Scientist: The target is a DUF6647 domain-containing protein from Roseobacteraceae: MEGLIDLLLSFVEDHSAYNVAGMDHPVVVEVSRQDLTKQFFRGRAHMMPADGVEERLNALYVAGRDGPDVIFIVPAEEVSGASYFDNPHDNPLWREILLHELVHHAQNQQGGETWSCVSRGEAEAYEIGGVYLETLGLPDPMSNRNIWKDLYESC

The starting minibinder is: MIKVGNMEFSDSNEQIIKLADDALYVILNILFIGGYSKDHVKKLLKAAEELIEKIKDENPEAYKRFKERYDLLKEEFEKSDGDDPNFTFAYFSQ

This is the structural model for those sequences.
């Protein structure tokens, strides 16, 4: 896991202004989509899907206050394309999900200014994720990535 | 032709539904992160409402589902001050 985080943070550095040398690693925890959904909707249970599962939710980055920064992510075995790999952590679609949250980790570690609109960080993370898949020569499973980028940054 | 911000899209029901769904997820995530511009969220809510209303006659089942999601998001936006980010970032796929 630590070697994969180093590899993906190097990709973030190569495609952003962030410097990742000596950057602390977040804790990465694989959890069910049900547990992700519970965590995301904490304090707002009335907005949660009736069956308790948000099918489109794949990961959360949680900045620590008095503890470590944490990435909660769906199990690699559950991501499309996992069956093509002996180790599901080698699946680039799962790695792109992890990469997205590692962009937020870099933003948290080095982007200590207040943005007029914090959602621009999401636009950056989706863009870097798209570059990652393109660099590997893979079709982007997210056909609307540019729409999501534009919606997040249109503040 | 459908416009969202500066972007233009086809009028197909399939495209309208996909764009409405995307807008609702983006609004959801922005509201939960915090640290947003109220004018930004107002514009996104207006765009989402306009897309959802285009569905009403051709796909009333999807209209009902999206209207429910929209109403919850608008209520959440009206309750919140939006000033303090909680630094919890979600990844939504298609």
């Amino acid at each position: 896991m630590e070697g994969l985080i180093d590899l993906l943070l190097s990709f973030v550095e190569d495609h952003s202004a962030y410097n990742v040398a000596g950057m602390d690693h977040p804790v990465v925890v694989e959890v069910s989509r049900q547990d992700l959904t519970k965590q995301f909707f904490r304090g707002r249970a009335h907005m949660m899907p009736a069956d308790g599962v948000e099918e489109r939710l794949n990961a959360l980055y949680v900045a620590g206050r008095d503890g470590p920064d944490v990435i909660f992510i769906v199990p690699a075995e559950e991501v499309s394309g996992a069956s093509y790999f002996d180790n599901p952590h080698d699946n680039p679609l799962w790695r792109e999900i992890l990469l997205h949250e590692l962009v937020h980790h870099a933003q948290n570690q080095q982007g200590g200014e207040t943005w007029s609109c914090v959602s621009r960080g999401e636009a950056e993370a989706y863009e870097i994720g798209g570059v990652y898949l393109e660099t590997l020569g893979l079709p982007d499973p997210m056909s609307n990535r540019n729409i999501w980028k534009d919606l997040y940054e249109s503040c | 032709m459908i416009k969202v911000g500066n972007m233009e899209f086809s009028d197909s029901n399939e495209q309208i539904i996909k764009l409405a769904d995307d807008a609702l997820y983006v609004i959801l995530n922005i509201l939960f992160i915090g640290g947003y511009s109220k004018d930004h969220v107002k514009k996104l809510l207006k765009a989402a409402e306009e897309l959802i209303e285009k569905i009403k006659d051709e796909n009333p089942e999807a209209y009902k589902r999206f209207k429910e999601r929209y109403d919850l998001l608008k209520e959440e936006f009206e309750k919140s001050d939006g000033d303090d980010p909680n630094f919890t970032f979600a990844y939504f796929s298609q």

Colleague: All structures and binding effects here are model predictions, not experimental findings.

Scientist: What do the binder mutations Val26Ile, Thr88Ile and Phe89Tyr do?

Colleague: They are predicted to improve binding, so this mutant becomes the parent. Helical Ile26 keeps valine's contacts with target Trp148, Leu151 and Tyr152. In the binder's third strand, Ile88 packs against target Val62, which threonine only grazed, while Tyr89 stays on target Tyr61 and His104. Added hydrophobic contact may help, though no mutation is isolated.

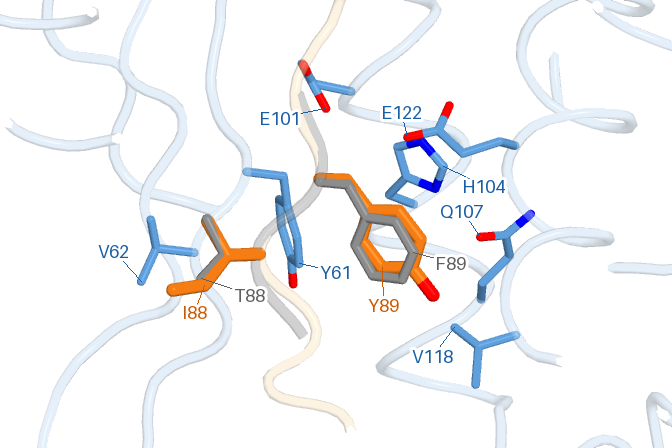
Phe89Tyr and Thr88Ile near target Tyr61, Val62 and His104, with old side chains gray, new ones orange and target residues blue. Each close-up shows one of several predicted models, with close polar atoms joined by dashes; the description keeps to bonds found in a majority of the models.

Scientist: And Phe9Tyr, Asp22Asn and His40Glu?

Colleague: A large predicted loss. Tyr9 adds a hydrogen bond to target Asp150, but neutral Asn22 gives up the salt bridge to target Arg56 and hydrogen bond to Trp148. In the second helix, Glu40 trades histidine's bonds to target Leu151 and Ser154 for Ser119, apparently without compensating.

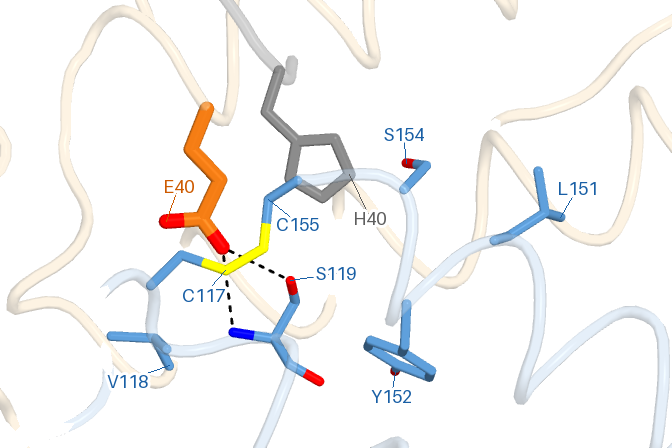
His40Glu with target Ser119, Leu151 and Ser154.

Scientist: What about Phe32Trp, Tyr89His and Phe92Tyr?

Colleague: That mutant is predicted to bind far worse. Trp32 loses phenylalanine's packing on target Phe41 and Met47, His89 leaves target Val118, and Tyr92 leaves target Phe40. New hydrogen bonds from Trp32 and His89 seem a poor exchange for that nonpolar contact.

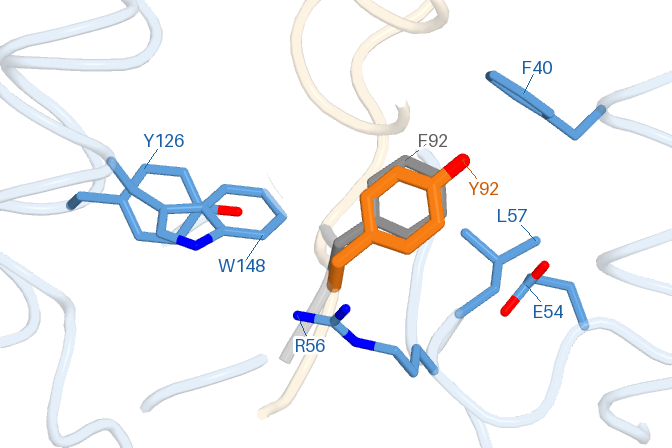
Phe92Tyr with target Phe40, Leu57 and Trp148.

Scientist: Suppose we combine Asn29Gln, Ala90Thr, Phe92Leu and Gln94Arg.

Colleague: They are predicted to impair binding. Gln29 preserves hydrogen bonds to target Glu122 and Tyr152, and Thr90 adds contacts. However, Leu92 no longer reaches target Phe40, Glu54 or Arg56, and terminal Arg94 drops the bonds to target Ser143. Leucine may underfill the ring's space.

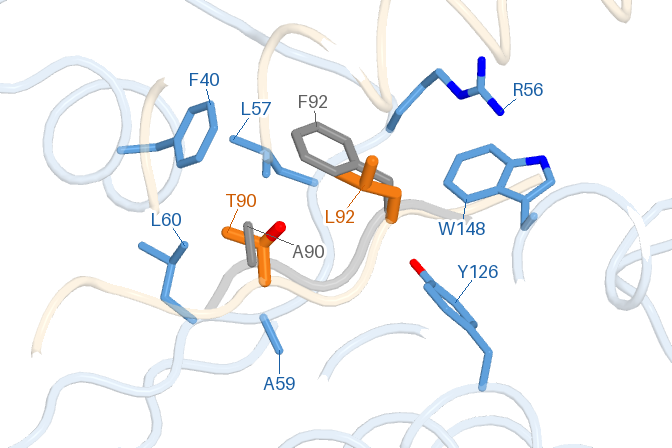
Phe92Leu and Ala90Thr with target Phe40, Leu57 and Trp148.

Scientist: How do Ile26Val, His40Glu, Glu76Asp and Gln94Thr fare?

Colleague: They are predicted to be strongly deleterious. Val26 keeps the same partners, and Asp76 still pairs with target Arg44, but Thr94 loses target Ser143. Glu40 again abandons target Leu151, Tyr152 and Ser154, suggesting that histidine suits this patch better.

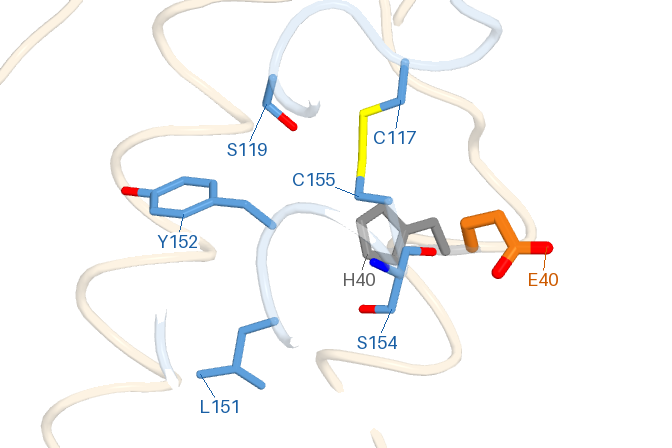
His40Glu with target Tyr152, Ser154 and Cys155.

Scientist: What happens with Gly35Phe, Leu72Tyr, Phe87Ser and Ile88Trp?

Colleague: Predicted binding is much worse, and the binder shifts. Phe35 loses glycine's backbone bond to target Val118, Ser87 leaves target Ala63, and Trp88 moves from target Val62 to Trp115 and Val118. Tyr72 gains packing on target Met47, but the bulky rings may be incompatible with the original placement.

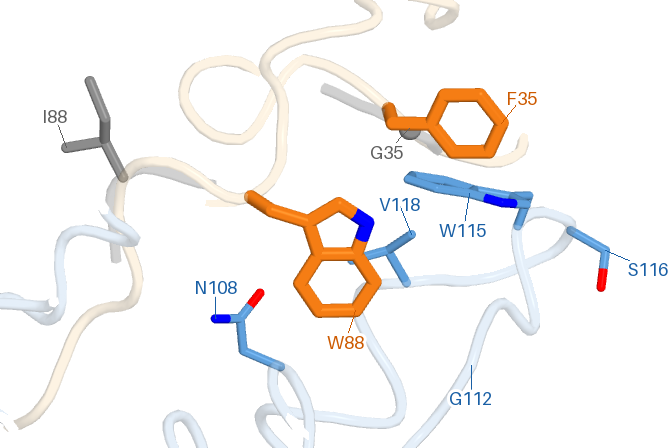
Ile88Trp and Gly35Phe near target Trp115 and Val118, with the old binder laid onto the new pose.

Scientist: And Ile33Glu, Lys43Arg, Pro85Ile and Phe87Gly?

Colleague: A predicted gain, making this the parent. Arg43, unlike lysine, bonds to the backbone of target Ser154. Gly87 replaces ring packing on target Ala63 with a backbone hydrogen bond, and Ile85 stays on target Val118. The new bonds may outweigh placing Glu33 beside the like-charged target Glu122.

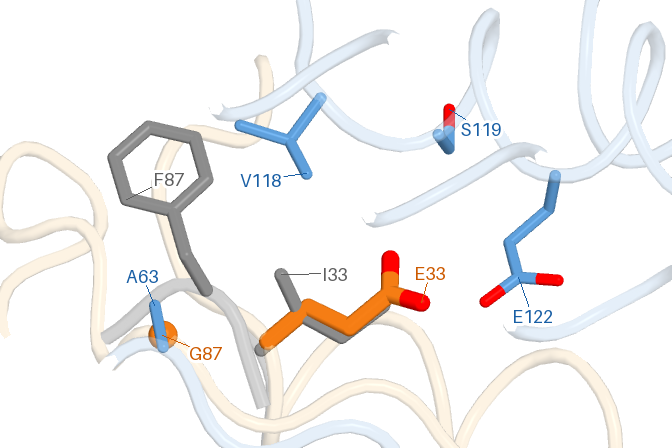
Phe87Gly and Ile33Glu with target Ala63, Val118 and Glu122.

Scientist: What of Met1Asn, Asn6Asp and Tyr91His?

Colleague: They are predicted to be neutral, so the parent stays. Binder positions 1 and 6 make no steady target contact. His91 loses tyrosine's contacts with target Glu96 and Tyr126 but keeps backbone pairing with Asn58 and Ala59 and packing on Ile97 and His100, which may suffice.

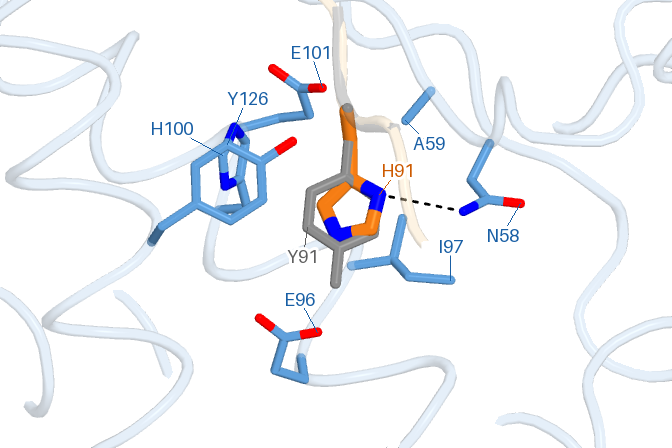
Tyr91His with target Asn58, Ile97 and His100.

Scientist: Consider Glu33Asp, Gly34Tyr and Ala90Glu.

Colleague: These are predicted to impair binding severely. Asp33 loses target Val118, which Tyr34 now touches, yet remains near target Glu122. Glu90 leaves alanine's place on target Phe40 for a salt bridge with Arg42. The binder shifts, breaking Asn29's hydrogen bonds, perhaps because a charge fits that hydrophobic spot poorly.

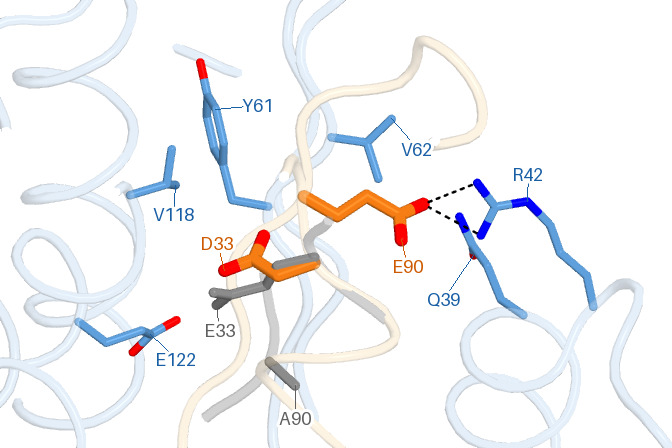
Ala90Glu and Glu33Asp near target Arg42 and Glu122, with the old binder laid onto the new pose.

Scientist: How about Ile26Leu, Tyr89Arg and Phe92Tyr?

Colleague: The predicted loss is large. Leu26 and Tyr92 keep their partners, while Arg89 swaps packing on target Tyr61 and Val118 for Trp115. Binder Asp22 also loses target Trp148, and Asn29 loses target Glu122, so altered shapes may disturb neighbouring bonds.

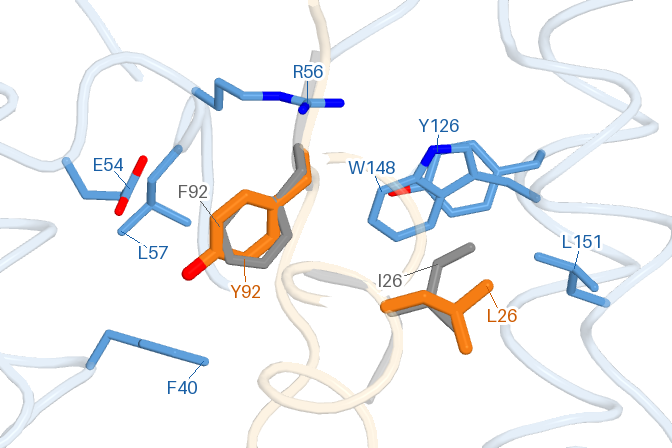
Phe92Tyr and Ile26Leu with target Phe40, Trp148 and Leu151.

Scientist: And Ile26Phe, Leu72Lys, Ile88Phe and Gln94Asn?

Colleague: This mutant is predicted to bind much worse. Phe88 and Asn94 gain contacts, but Lys72 loses leucine's packing on target Met47. Phe26 keeps its partners, though its bulk might displace binder Asn29, which loses target Glu122. The contacts leave the cause uncertain.

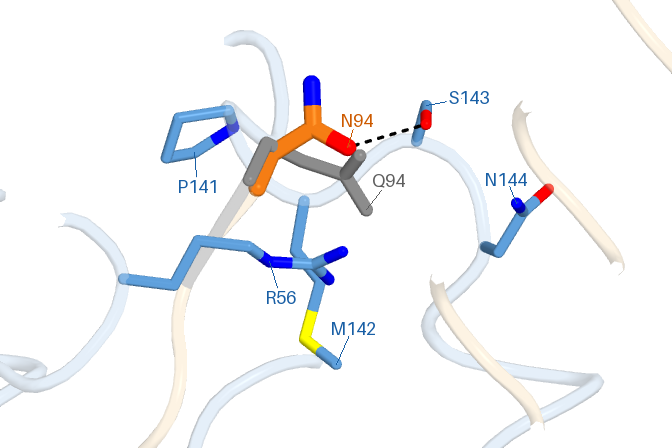
Gln94Asn with target Pro141, Met142 and Ser143.

Scientist: What follows from Leu19Glu, Asp21Gly, Asn29Gln and Glu76Lys?

Colleague: A steep predicted loss. In the first helix, Gln29 keeps its bonds, but Glu19 loses hydrophobic contact with target Ile147, and Gly21 forfeits the salt bridge to target Arg56. Lys76 turns attraction to target Arg44 into likely repulsion.

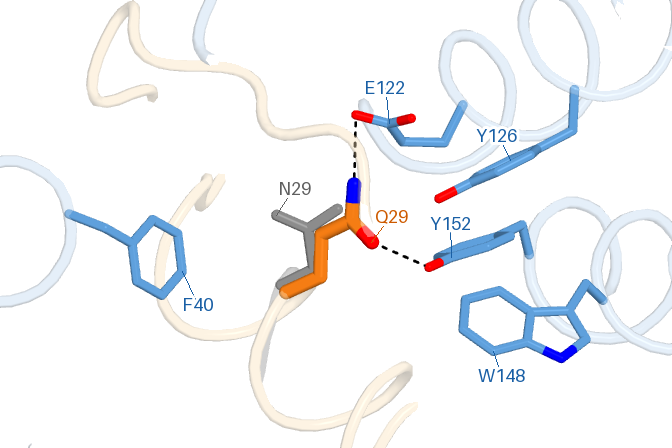
Asn29Gln with target Glu122 and Tyr152.

Scientist: What about Asn29Leu, Gly87Met and Tyr91Gln?

Colleague: Together they are predicted to be highly deleterious. Met87 retains the backbone bond to target Ala63, and Gln91 keeps roughly the contacts histidine made. That casts suspicion on Leu29, which packs against target aromatics but cannot hydrogen-bond to Glu122 or Tyr152.

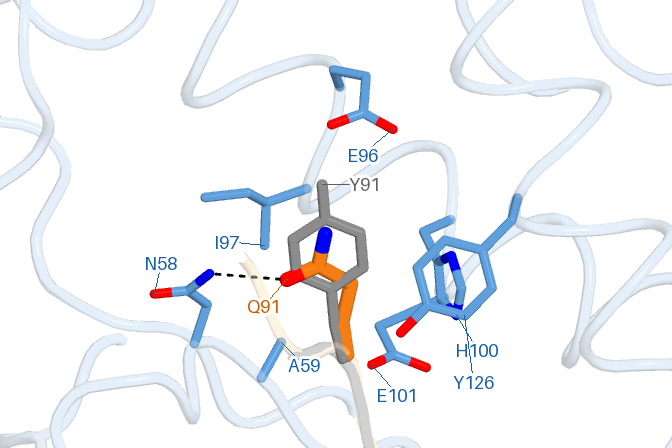
Tyr91Gln with target Asn58, Ile97 and His100.

Scientist: Take Tyr25Phe, Arg43Met, Leu72Trp and Tyr89Ser.

Colleague: The mutant is predicted to bind worse. Phe25 lacks the hydroxyl that bonded to target Glu54, and Met43 loses the bond to target Ser154. Ser89 bonds to target Glu122 but sheds ring packing on Tyr61, His104 and Val118. Trp72's added contact with target His46 apparently cannot compensate.

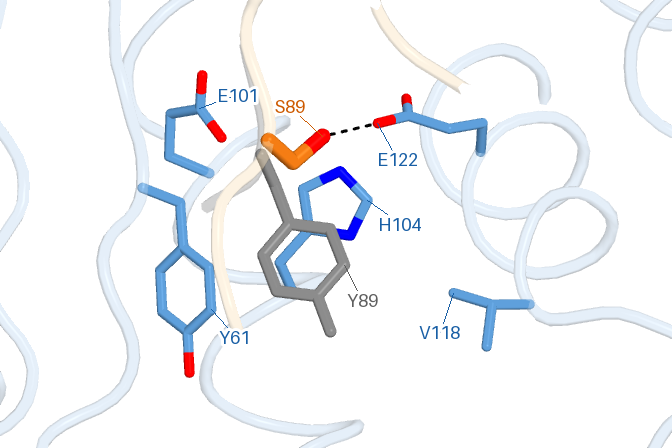
Tyr89Ser with target Tyr61, His104 and Glu122.

Scientist: How do Leu31Gln, Tyr36Met, Glu76Arg and Asn86Asp compare?

Colleague: They are predicted to impair binding greatly. Gln31 and Met36 lose only glancing contacts. Arg76 replaces the salt bridge to target Arg44 with a probable repulsion, although Asp86 forms another. Binder Gly35 and Ile85 also let go of target Val118.

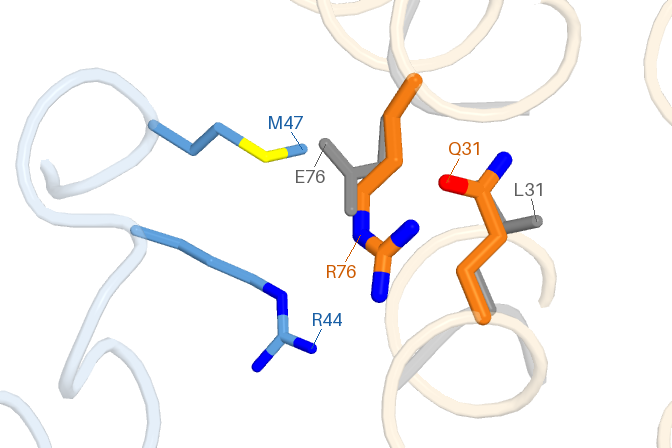
Glu76Arg and Leu31Gln with target Arg44 and Met47.

Scientist: And Asn29Arg, Tyr89Met and Tyr91Lys?

Colleague: Predicted binding is far worse. Arg29 forms a salt bridge with target Glu122, but the binder shifts. Met89 loses backbone pairing with target Tyr61, and Lys91 loses it with target Asn58 and Ala59. Unzipping that strand plausibly costs more than the bridge returns.

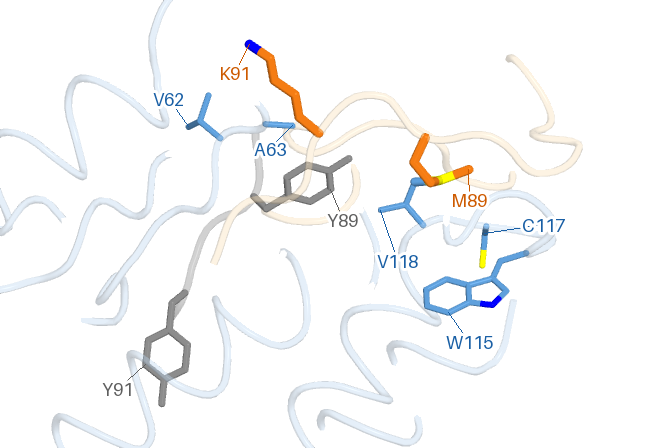
Tyr91Lys and Tyr89Met near target Val62 and Val118, with the old binder laid onto the new pose.

Scientist: What do Gly5Ile, Tyr91Leu and Gln94Val do?

Colleague: No clear change is predicted, and the parent stays. Ile5, like glycine, makes no steady contact, and Val94 remains on target Met142. Leu91 loses target Glu96 but preserves strand pairing and packing on Ile97 and His100, again suggesting tyrosine's hydroxyl is dispensable.

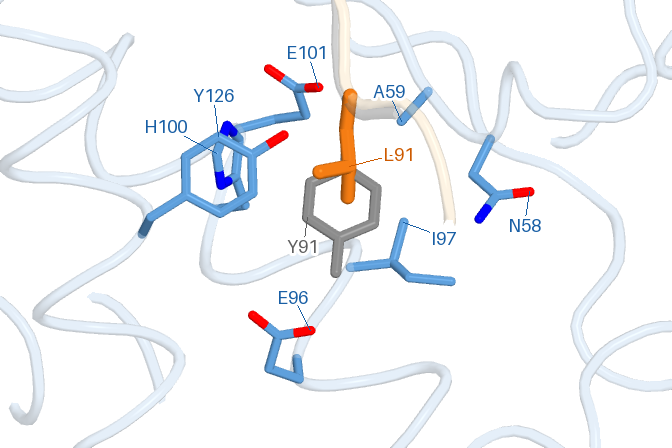
Tyr91Leu with target Ile97, His100 and Tyr126.

Scientist: Which design is best overall?

Colleague: The parent carrying Val26Ile, Thr88Ile, Phe89Tyr, Ile33Glu, Lys43Arg, Pro85Ile and Phe87Gly, predicted to bind far better than the start: MIKVGNMEFSDSNEQIIKLADDALYIILNILFEGGYSKDHVKRLLKAAEELIEKIKDENPEAYKRFKERYDLLKEEFEKSDGDDINGIYAYFSQ

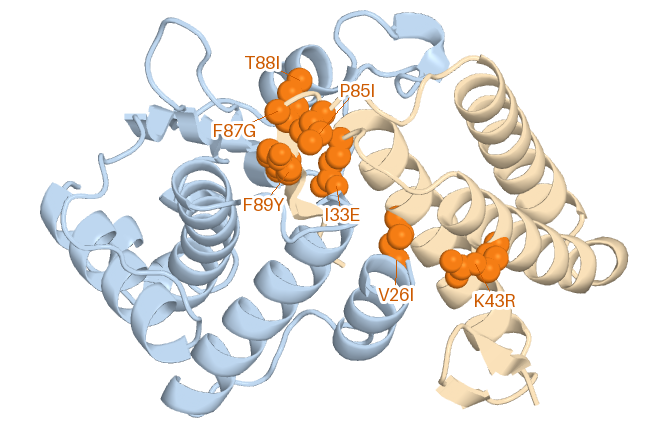
The final complex, with the target pale blue, the binder pale orange and side chains that differ from the start as orange spheres.

Scientist: What does this target want from a binder?

Colleague: The predictions favor a strand paired along target Asn58 to Ala63, with binder Tyr89 against target Tyr61 and His104, small Ala90 on target Phe40, and Phe92 between target Phe40 and Trp148. Binder position 91 tolerates tyrosine, histidine or leucine.

On the binder's helices, they favor hydrophobic Ile26 against target Trp148, Leu151 and Tyr152, and Phe32 against target Phe40 and Phe41. Binder position 29 seems to need an amide for target Glu122 and Tyr152, with binder His40 and Arg43 bonding near the target's C-terminus. Acids at binder 21 and 22 suit target Arg56, as one at 76 suits target Arg44.

Since mutations came in groups, individual preferences remain inferences. The predictions argue against positive charge at binder 76, acids at 40 or 90, large rings at both 35 and 88, and anything that breaks the strand pairing.